Student: How does a small protein grip a surface where greasy side chains sit among charges and exposed backbone? That is the problem posed by a site of helices and loops on RlmH, the 23S rRNA (pseudouridine(1915)-N(3))-methyltransferase from Clostridiaceae.

The target is: MIKILIYEASHHKDPFTKRALAEYSKRLSRIASIRYKKLDNAPNGAIYFCSGGTPLTSPQLATRFAAQLQVGNELHLVLDSPKSDVSETIQLVSLPLTGGTESVLLLEQVYRTFKINHGEPYHK

The starting minibinder, 94 residues long, is: HDEEFRQRFRAIRKIFRGLRKYARRLRNARRSGGEGGEEAKKLYEQYEILKRIAKFLIWLFLEEAEEENKKDGDKSRENRREIFRLIFRLLFEN

Predicted starting complex, target first:
């Protein structure tokens, strides 16, 4: 089982967004544990996402995640960091979304990339 | 309607607005020569993700309405009507 750490700013998530994240965490519970951290705690080598970043296909993103998982069983994913000098920033969508909604999108991408990278349980 | 209900629609409305934007961009990319290419693939992937999230959020909203129906049928019925109104406006009042 892998560990996914999501580093994000704002904690003013409405109850519906919080429930959406909880439901998506349940969908992923067979493959990963999900943890939320404050942006200040993001480690070196974390993968950064913002609306101005580089768009990738799902297979390209899956390759990027697999590379980090080869180092350990943890994904460190940063949403909308104010740091402008991070050179490897990936676009999830070109639209500015609230942090909670971006987290739901991120979890969907994790799910899709696991299906691409994973063996027999996800041959659908 | 109460403030909690309005907050629930905010995320859905943003996603639907984004879906219309992506659909337009995809139509334009296909008309411009059908070269498709890497950019069109990336746009399509993002569009599919947004669609899936929209369906998920609608499903969750309906699940909340059903849970409230078990506690308070009048409130659940009102919530379902508001969801239907919002979906209708987003789909048919382009």
């Amino acid at each position: 089982m892998i560990k996914i750490l999501i580093y994000e700013a704002s904690h003013h998530k409405d109850p519906f967004t919080k429930r959406a994240l909880a439901e998506y965490s349940k969908r992923l519970s067979r493959i990963a544990s999900i943890r939320y951290k404050k942006l200040d705690n993001a480690p070196n080598g974390a993968i950064y996402f913002c609306s101005g970043g580089t768009p990738l296909t799902s297979p390209q993103l899956a390759t990027r995640f697999a590379a980090q998982l080869q180092v350990g069983n943890e994904l460190h994913l940063v949403l909308d960091s104010p740091k402008s000098d991070v050179s490897e920033t990936i676009q999830l969508v070109s639209l500015p979304l609230t942090g909670g909604t971006e987290s739901v999108l991120l979890l969907e991408q994790v799910y899709r990339t696991f299906k691409i990278n994973h063996g027999e349980p996800y041959h659908k | 309607h109460d403030e909690e209900f309005r907050q629930r629609f905010r995320a859905i409305r943003k996603i639907f607005r984004g879906l219309r934007k992506y659909a337009r961009r995809l139509r334009n990319a296909r008309r411009s020569g059908g070269e498709g290419g890497e950019e069109a693939k990336k746009l399509y992937e993002q569009y599919e993700i947004l669609k899936r999230i929209a369906k998920f959020l609608i499903w969750l909203f309906l699940e909340e309405a059903e849970e409230e129906n078990k506690k308070d049928g009048d409130k659940s019925r009102e919530n379902r009507r508001e969801i239907f109104r919002l979906i209708f406006r987003l789909l048919f009042e382009n």

Tutor: Every structure and effect here comes from a model's prediction and rating of the interface, with nothing measured. Each step changes the reference, meaning the best binder so far.

Student: What does E64->L + E67->S do on the binder's second helix?

Tutor: Predicted affinity is about level, so the reference stays. Both glutamates form salt bridges with target R19. L64 instead rests against target F16 and R19, while S67 has no lasting partner. Nonpolar contact may offset the lost charge pairing.

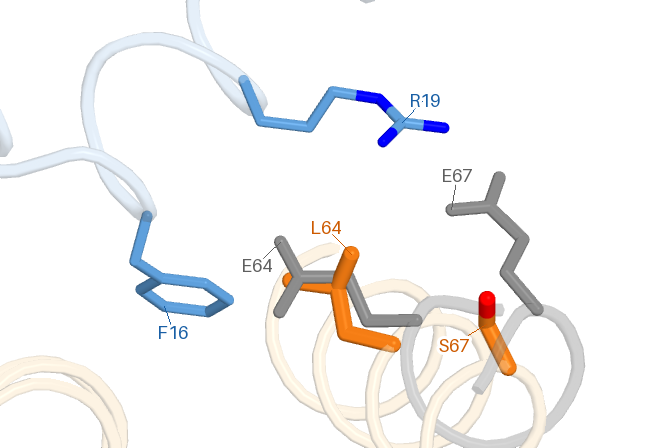
E64->L + E67->S beside target F16 and R19, with old side chains gray, new ones orange and target residues blue. These views use one predicted model apiece and draw its polar contacts as dashes; a bond that most other predictions lack is treated as absent in the text.

Student: And R25->H + E45->K?

Tutor: A large predicted loss. R25, on the first helix, hydrogen-bonds to target S94, and E45, on the second, to target S58. The variant cannot be placed reliably. Shortening one side chain or reversing the other's charge could each be responsible.

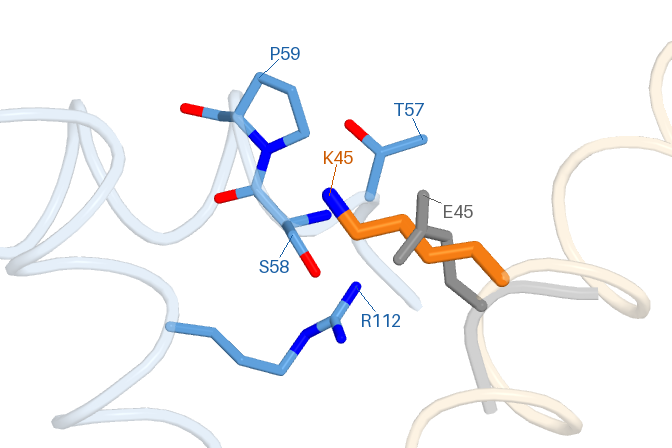
E45->K laid onto the earlier design's pose, near target T57, S58, P59 and R112.

Student: What about A11->H on the first helix?

Tutor: Predicted affinity is higher, and this becomes the reference. Alanine only grazes target T101, whereas histidine hydrogen-bonds to target D14 and T17 and lies against T98. Its ring can both donate and accept hydrogen bonds, which probably suits this polar patch.

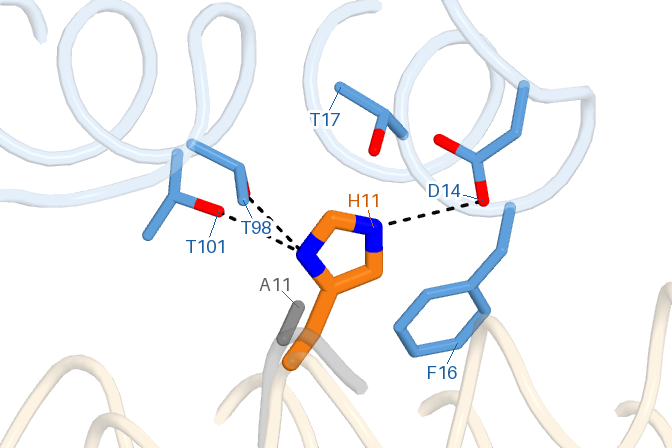
A11->H among target D14, F16, T17, T98 and T101.

Student: How does Q46->K + F56->L + E67->A fare?

Tutor: It is far less likely to bind, by the model, and has no dependable pose. In the reference, Q46 hydrogen-bonds to target Q91, E67 pairs with target R19, and F56 spreads across target A20, E23, Y24 and V104. Leucine may cover that surface poorly, but the three changes are not separated.

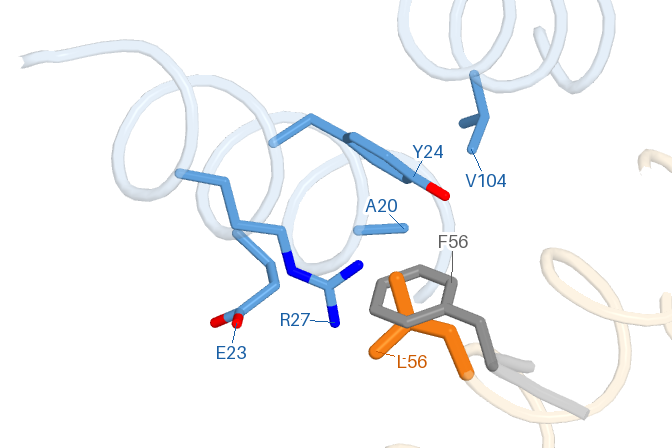
F56->L beside target A20, E23, Y24, R27 and V104.

Student: What happens with K42->Y on the second helix?

Tutor: The prediction hardly moves, and K42 stays. Lysine hydrogen-bonds to the backbone of target P55. Tyrosine lies along target P55, L56 and T57 and bonds to Q91, but binder Q46 loses its own bond to that residue. It looks like an even trade.

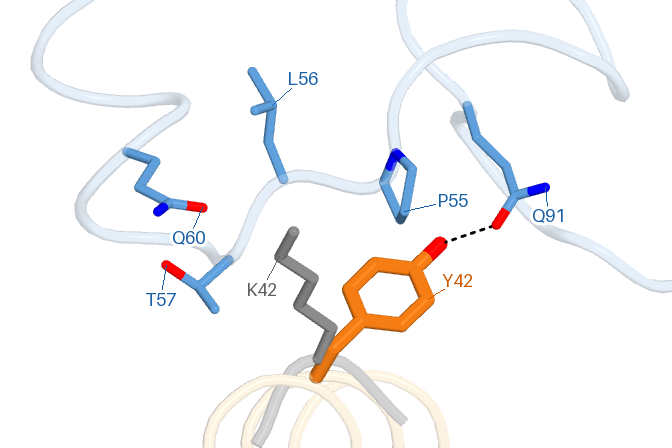
K42->Y near target P55, L56, T57 and Q91.

Student: And E45->S + L60->Y?

Tutor: Predicted affinity is far lower, with no trustworthy placement. E45 hydrogen-bonds to the side chain and backbone of target S58, and L60 fits against target F16, R19 and A20. Serine may be too short, or tyrosine too bulky.

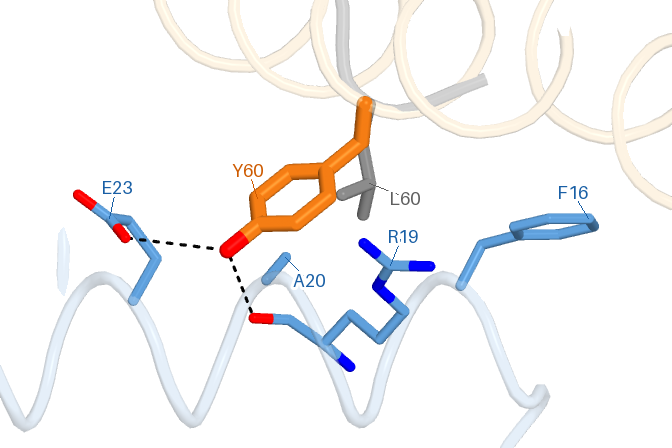
L60->Y beside target F16, R19, A20 and E23.

Student: What comes of R8->Y + I53->L?

Tutor: A predicted loss. Y8 touches target F16 as arginine does. L53 keeps target V104 and L105 but gives up Y24 and E108. Contacts shift elsewhere too, with new bonds to target backbone but none left between binder R25 and target S94. Leucine's different branching may reseat the helix, though Y8 could also contribute.

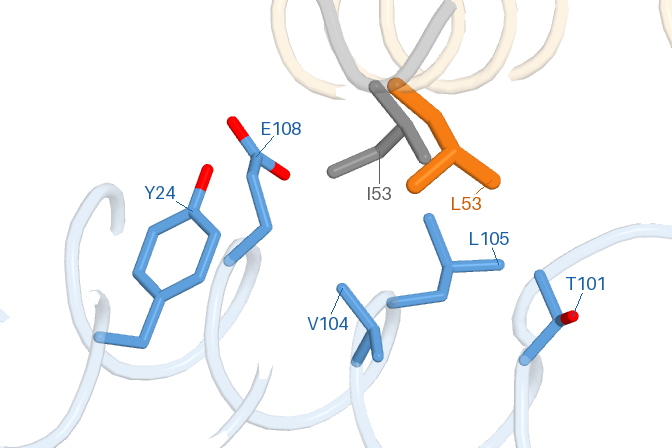
I53->L among target Y24, V104, L105 and E108.

Student: What about H11->N + Q46->K + F56->L?

Tutor: The model makes binding far less likely and settles on no clear pose. This alters H11's hydrogen-bonding ring at target D14 and T17, Q46's link to target Q91, and F56's broad aromatic contact. Q46->K + F56->L now appears in two large losses, which casts suspicion on that pair.

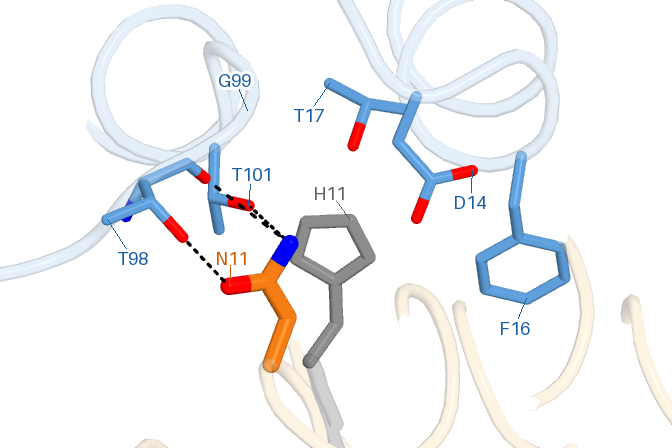
H11->N near target D14, F16, T17 and T98.

Student: And Q46->S alone?

Tutor: Predicted affinity is lower. Serine loses the bond to target Q91 and finds no steady replacement, while binder L50 leaves target L105. This position seems to need a longer reach.

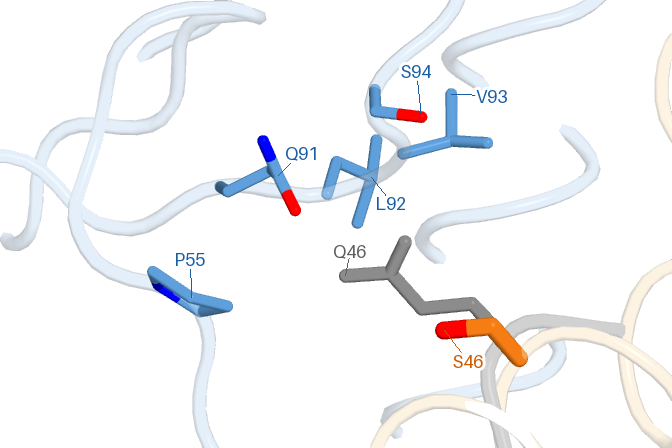
Q46->S near target Q91, L92, V93 and S94.

Student: What does K14->N + E45->D do?

Tutor: It brings a predicted gain, and both changes enter the reference. K14, on the first helix, only brushes target T98, while asparagine sits against it and hydrogen-bonds to its backbone. D45 keeps the negative charge and the bond to target S58's backbone, though not to its side chain. The new backbone bond is a plausible cause, but neither change is tried alone.

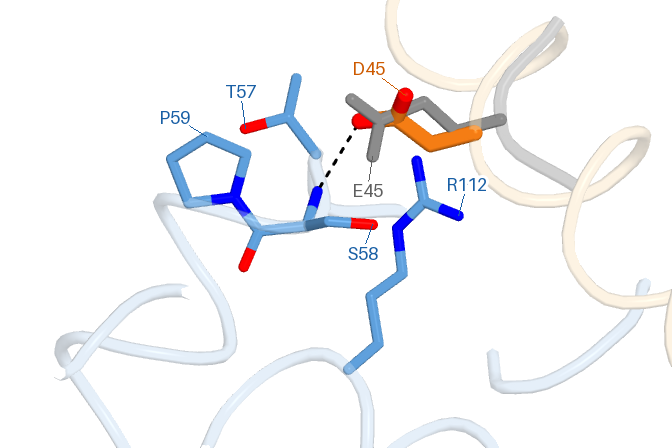
E45->D beside target T57, S58, P59 and R112.

Student: How about R8->L?

Tutor: Predicted affinity falls steeply. Leucine still touches target F16, but binder H11 and N14 lose their hydrogen bonds to target T98. The local contact doesn't explain the drop; perhaps the first helix shifts away from that loop.

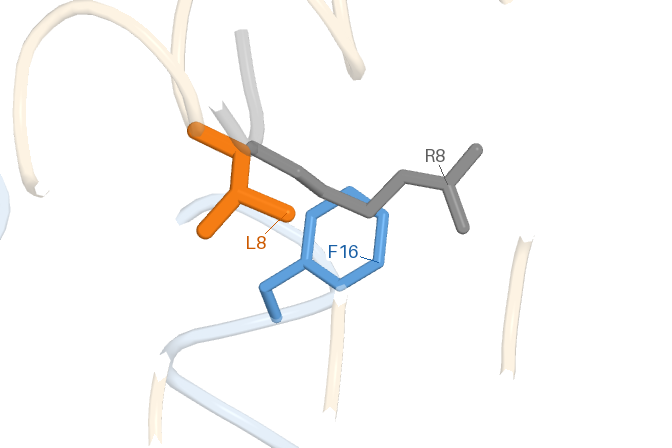
R8->L beside target F16.

Student: And I49->A, midway along the second helix?

Tutor: This design is more likely to bind, by the model, and becomes the reference. Isoleucine presses on target L105, E108, Q109 and R112, which alanine merely skims, and binder I53 also loses target Y24. Less contact is no obvious advantage, but a bulky nonpolar group may fit badly against these mostly polar neighbours.

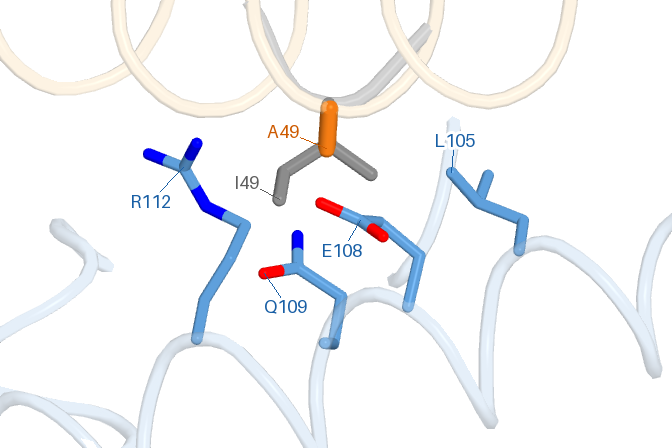
I49->A facing target L105, E108, Q109 and R112.

Student: What does L60->I give?

Tutor: No real difference in predicted affinity, so L60 remains. Isoleucine keeps target F16 and R19 and exchanges A20 for E23. An aliphatic side chain of equal size seems to serve equally well.

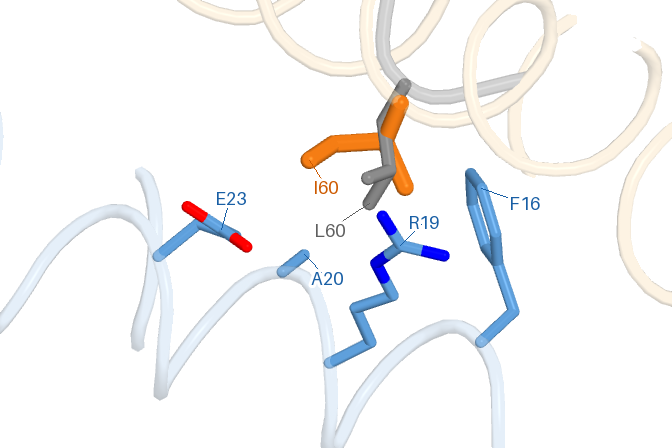
L60->I beside target F16, R19, A20 and E23.

Student: And I53->V?

Tutor: Predicted affinity holds steady, as does the reference. Valine meets target V104, L105 and E108 just as isoleucine does. Both branch at the beta carbon, so shape may matter more here than the extra carbon.

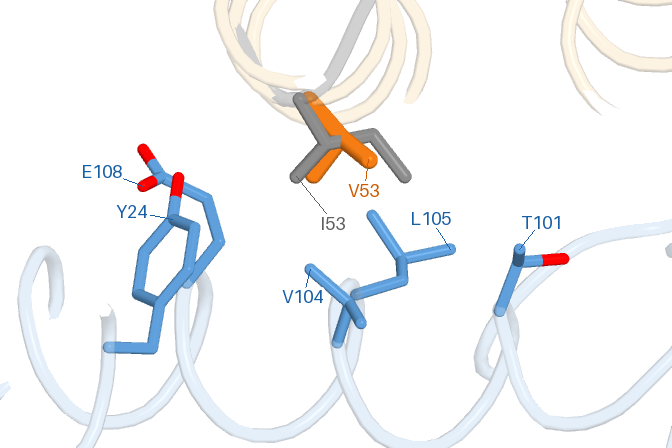
I53->V among target Y24, V104, L105 and E108.

Student: What follows from R8->K + Q46->K + R80->I?

Tutor: A predicted gain, and all three carry forward. K8 keeps the positive charge and the contact with target F16. K46 trades target Q91 for hydrogen bonds to Q109 and the backbone of L92. Binder position 80, on the third helix, has no steady contact either way, while binder I15 newly meets target L97. K46 offers the most visible explanation, without being isolated. Its presence here also points toward F56->L in the earlier losses, although the background differs.

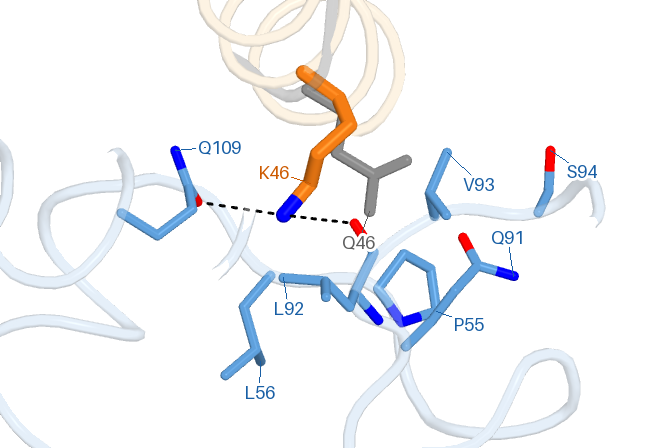
Q46->K near target Q91, L92, V93 and Q109.

Student: What about G18->V + I53->V?

Tutor: The model finds binding about equally likely, so neither is kept. Glycine, on the first helix, scarcely reaches target L95, while V18 lies against L95 and L97. V53 retains isoleucine's partners. The added nonpolar contact brings no evident benefit in this pairing.

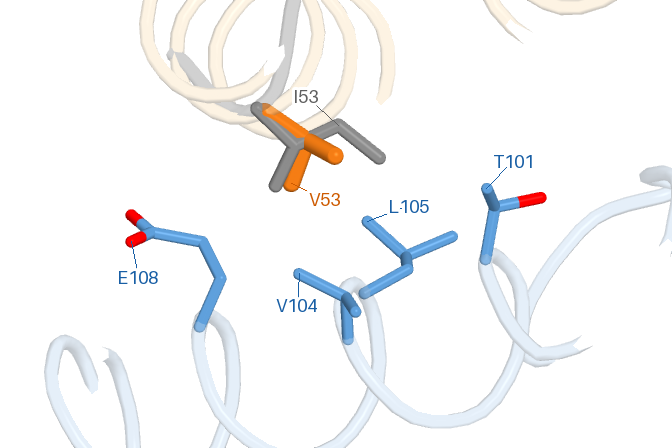
I53->V beside target T101, V104, L105 and E108.

Student: And I15->A + L57->Q + L60->I?

Tutor: Predicted affinity is much lower, and the pose is uncertain. In the reference, I15 touches target L97, and L57 and L60 both meet target F16. Since L60->I alone is neutral in an earlier reference, trimming I15 or making position 57 polar is the likelier cause.

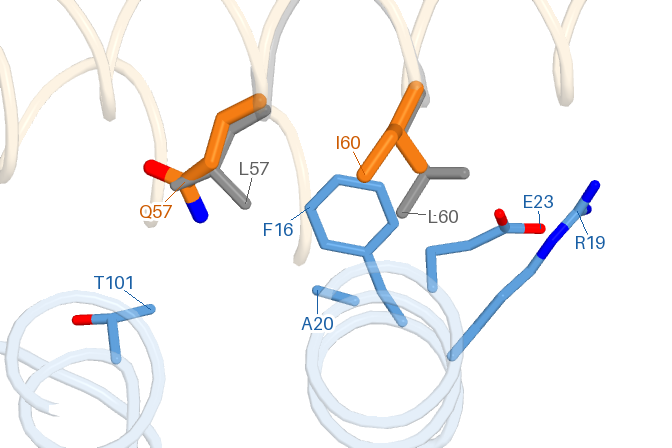
L57->Q + L60->I laid onto the earlier design's pose, near target F16, R19, A20 and E23.

Student: How does R52->N + L57->Q turn out?

Tutor: It gives a large predicted loss, with no reliable arrangement. Asparagine cannot reproduce R52's salt bridge to target E108, and glutamine puts an amide where leucine meets target F16. L57->Q is common to this loss and the previous one, suggesting that the ring needs a nonpolar neighbour, but R52->N may matter too.

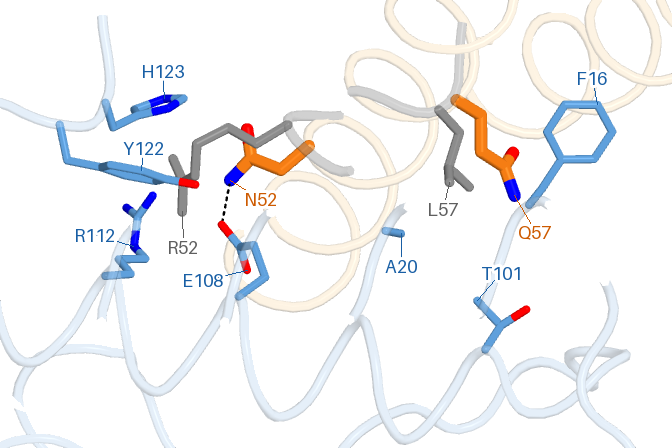
R52->N + L57->Q near target F16, A20, E108 and R112.

Student: Which design comes out best overall?

Tutor: The one carrying R8->K + A11->H + K14->N + E45->D + Q46->K + I49->A + R80->I. Its predicted affinity is far higher than the starting design's, and its interface is modelled with confidence.

Its sequence is: HDEEFRQKFRHIRNIFRGLRKYARRLRNARRSGGEGGEEAKKLYDKYEALKRIAKFLIWLFLEEAEEENKKDGDKSRENIREIFRLIFRLLFEN

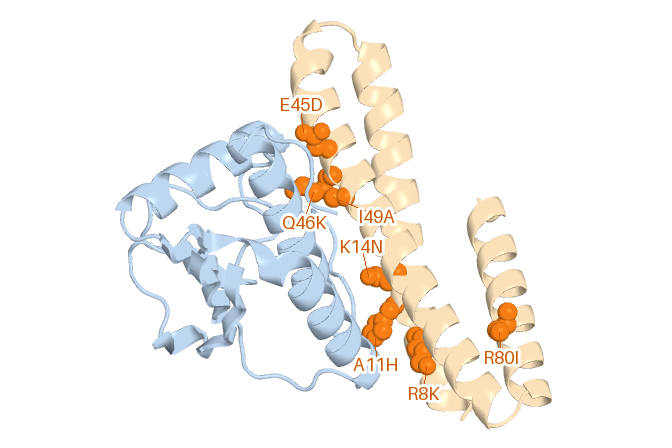
The final complex, with the target pale blue, the binder pale orange and side chains that differ from the start as orange spheres.

Student: So what does this target want from a binder?

Tutor: The predictions favor two helices that surround a nonpolar centre with hydrogen bonds. Binder L57, L60 and F61 gather around target F16, aromatic F56 spans target A20, Y24 and V104, and isoleucine or valine at binder position 53 covers target V104 and L105.

On the first helix, they favor histidine at 11 for target D14, T17 and T98, asparagine at 14 for the loop backbone, and a long positive side chain at 8, with Y22 and R25 bonding to target S94. On the second, they favor an acid at 45, a long polar residue at 46 and little bulk at 49. Binder R52 pairs with target E108, while the salt bridges to target R19 appear replaceable.

Single changes argue against leucine at binder position 8 and serine at 46. Combined changes warn, less certainly, against losing the ring at 56, a polar residue at 57, tyrosine at 60 and charge reversal at 45. Extra contact alone does not reliably raise predicted affinity; the side chain has to suit its neighbours.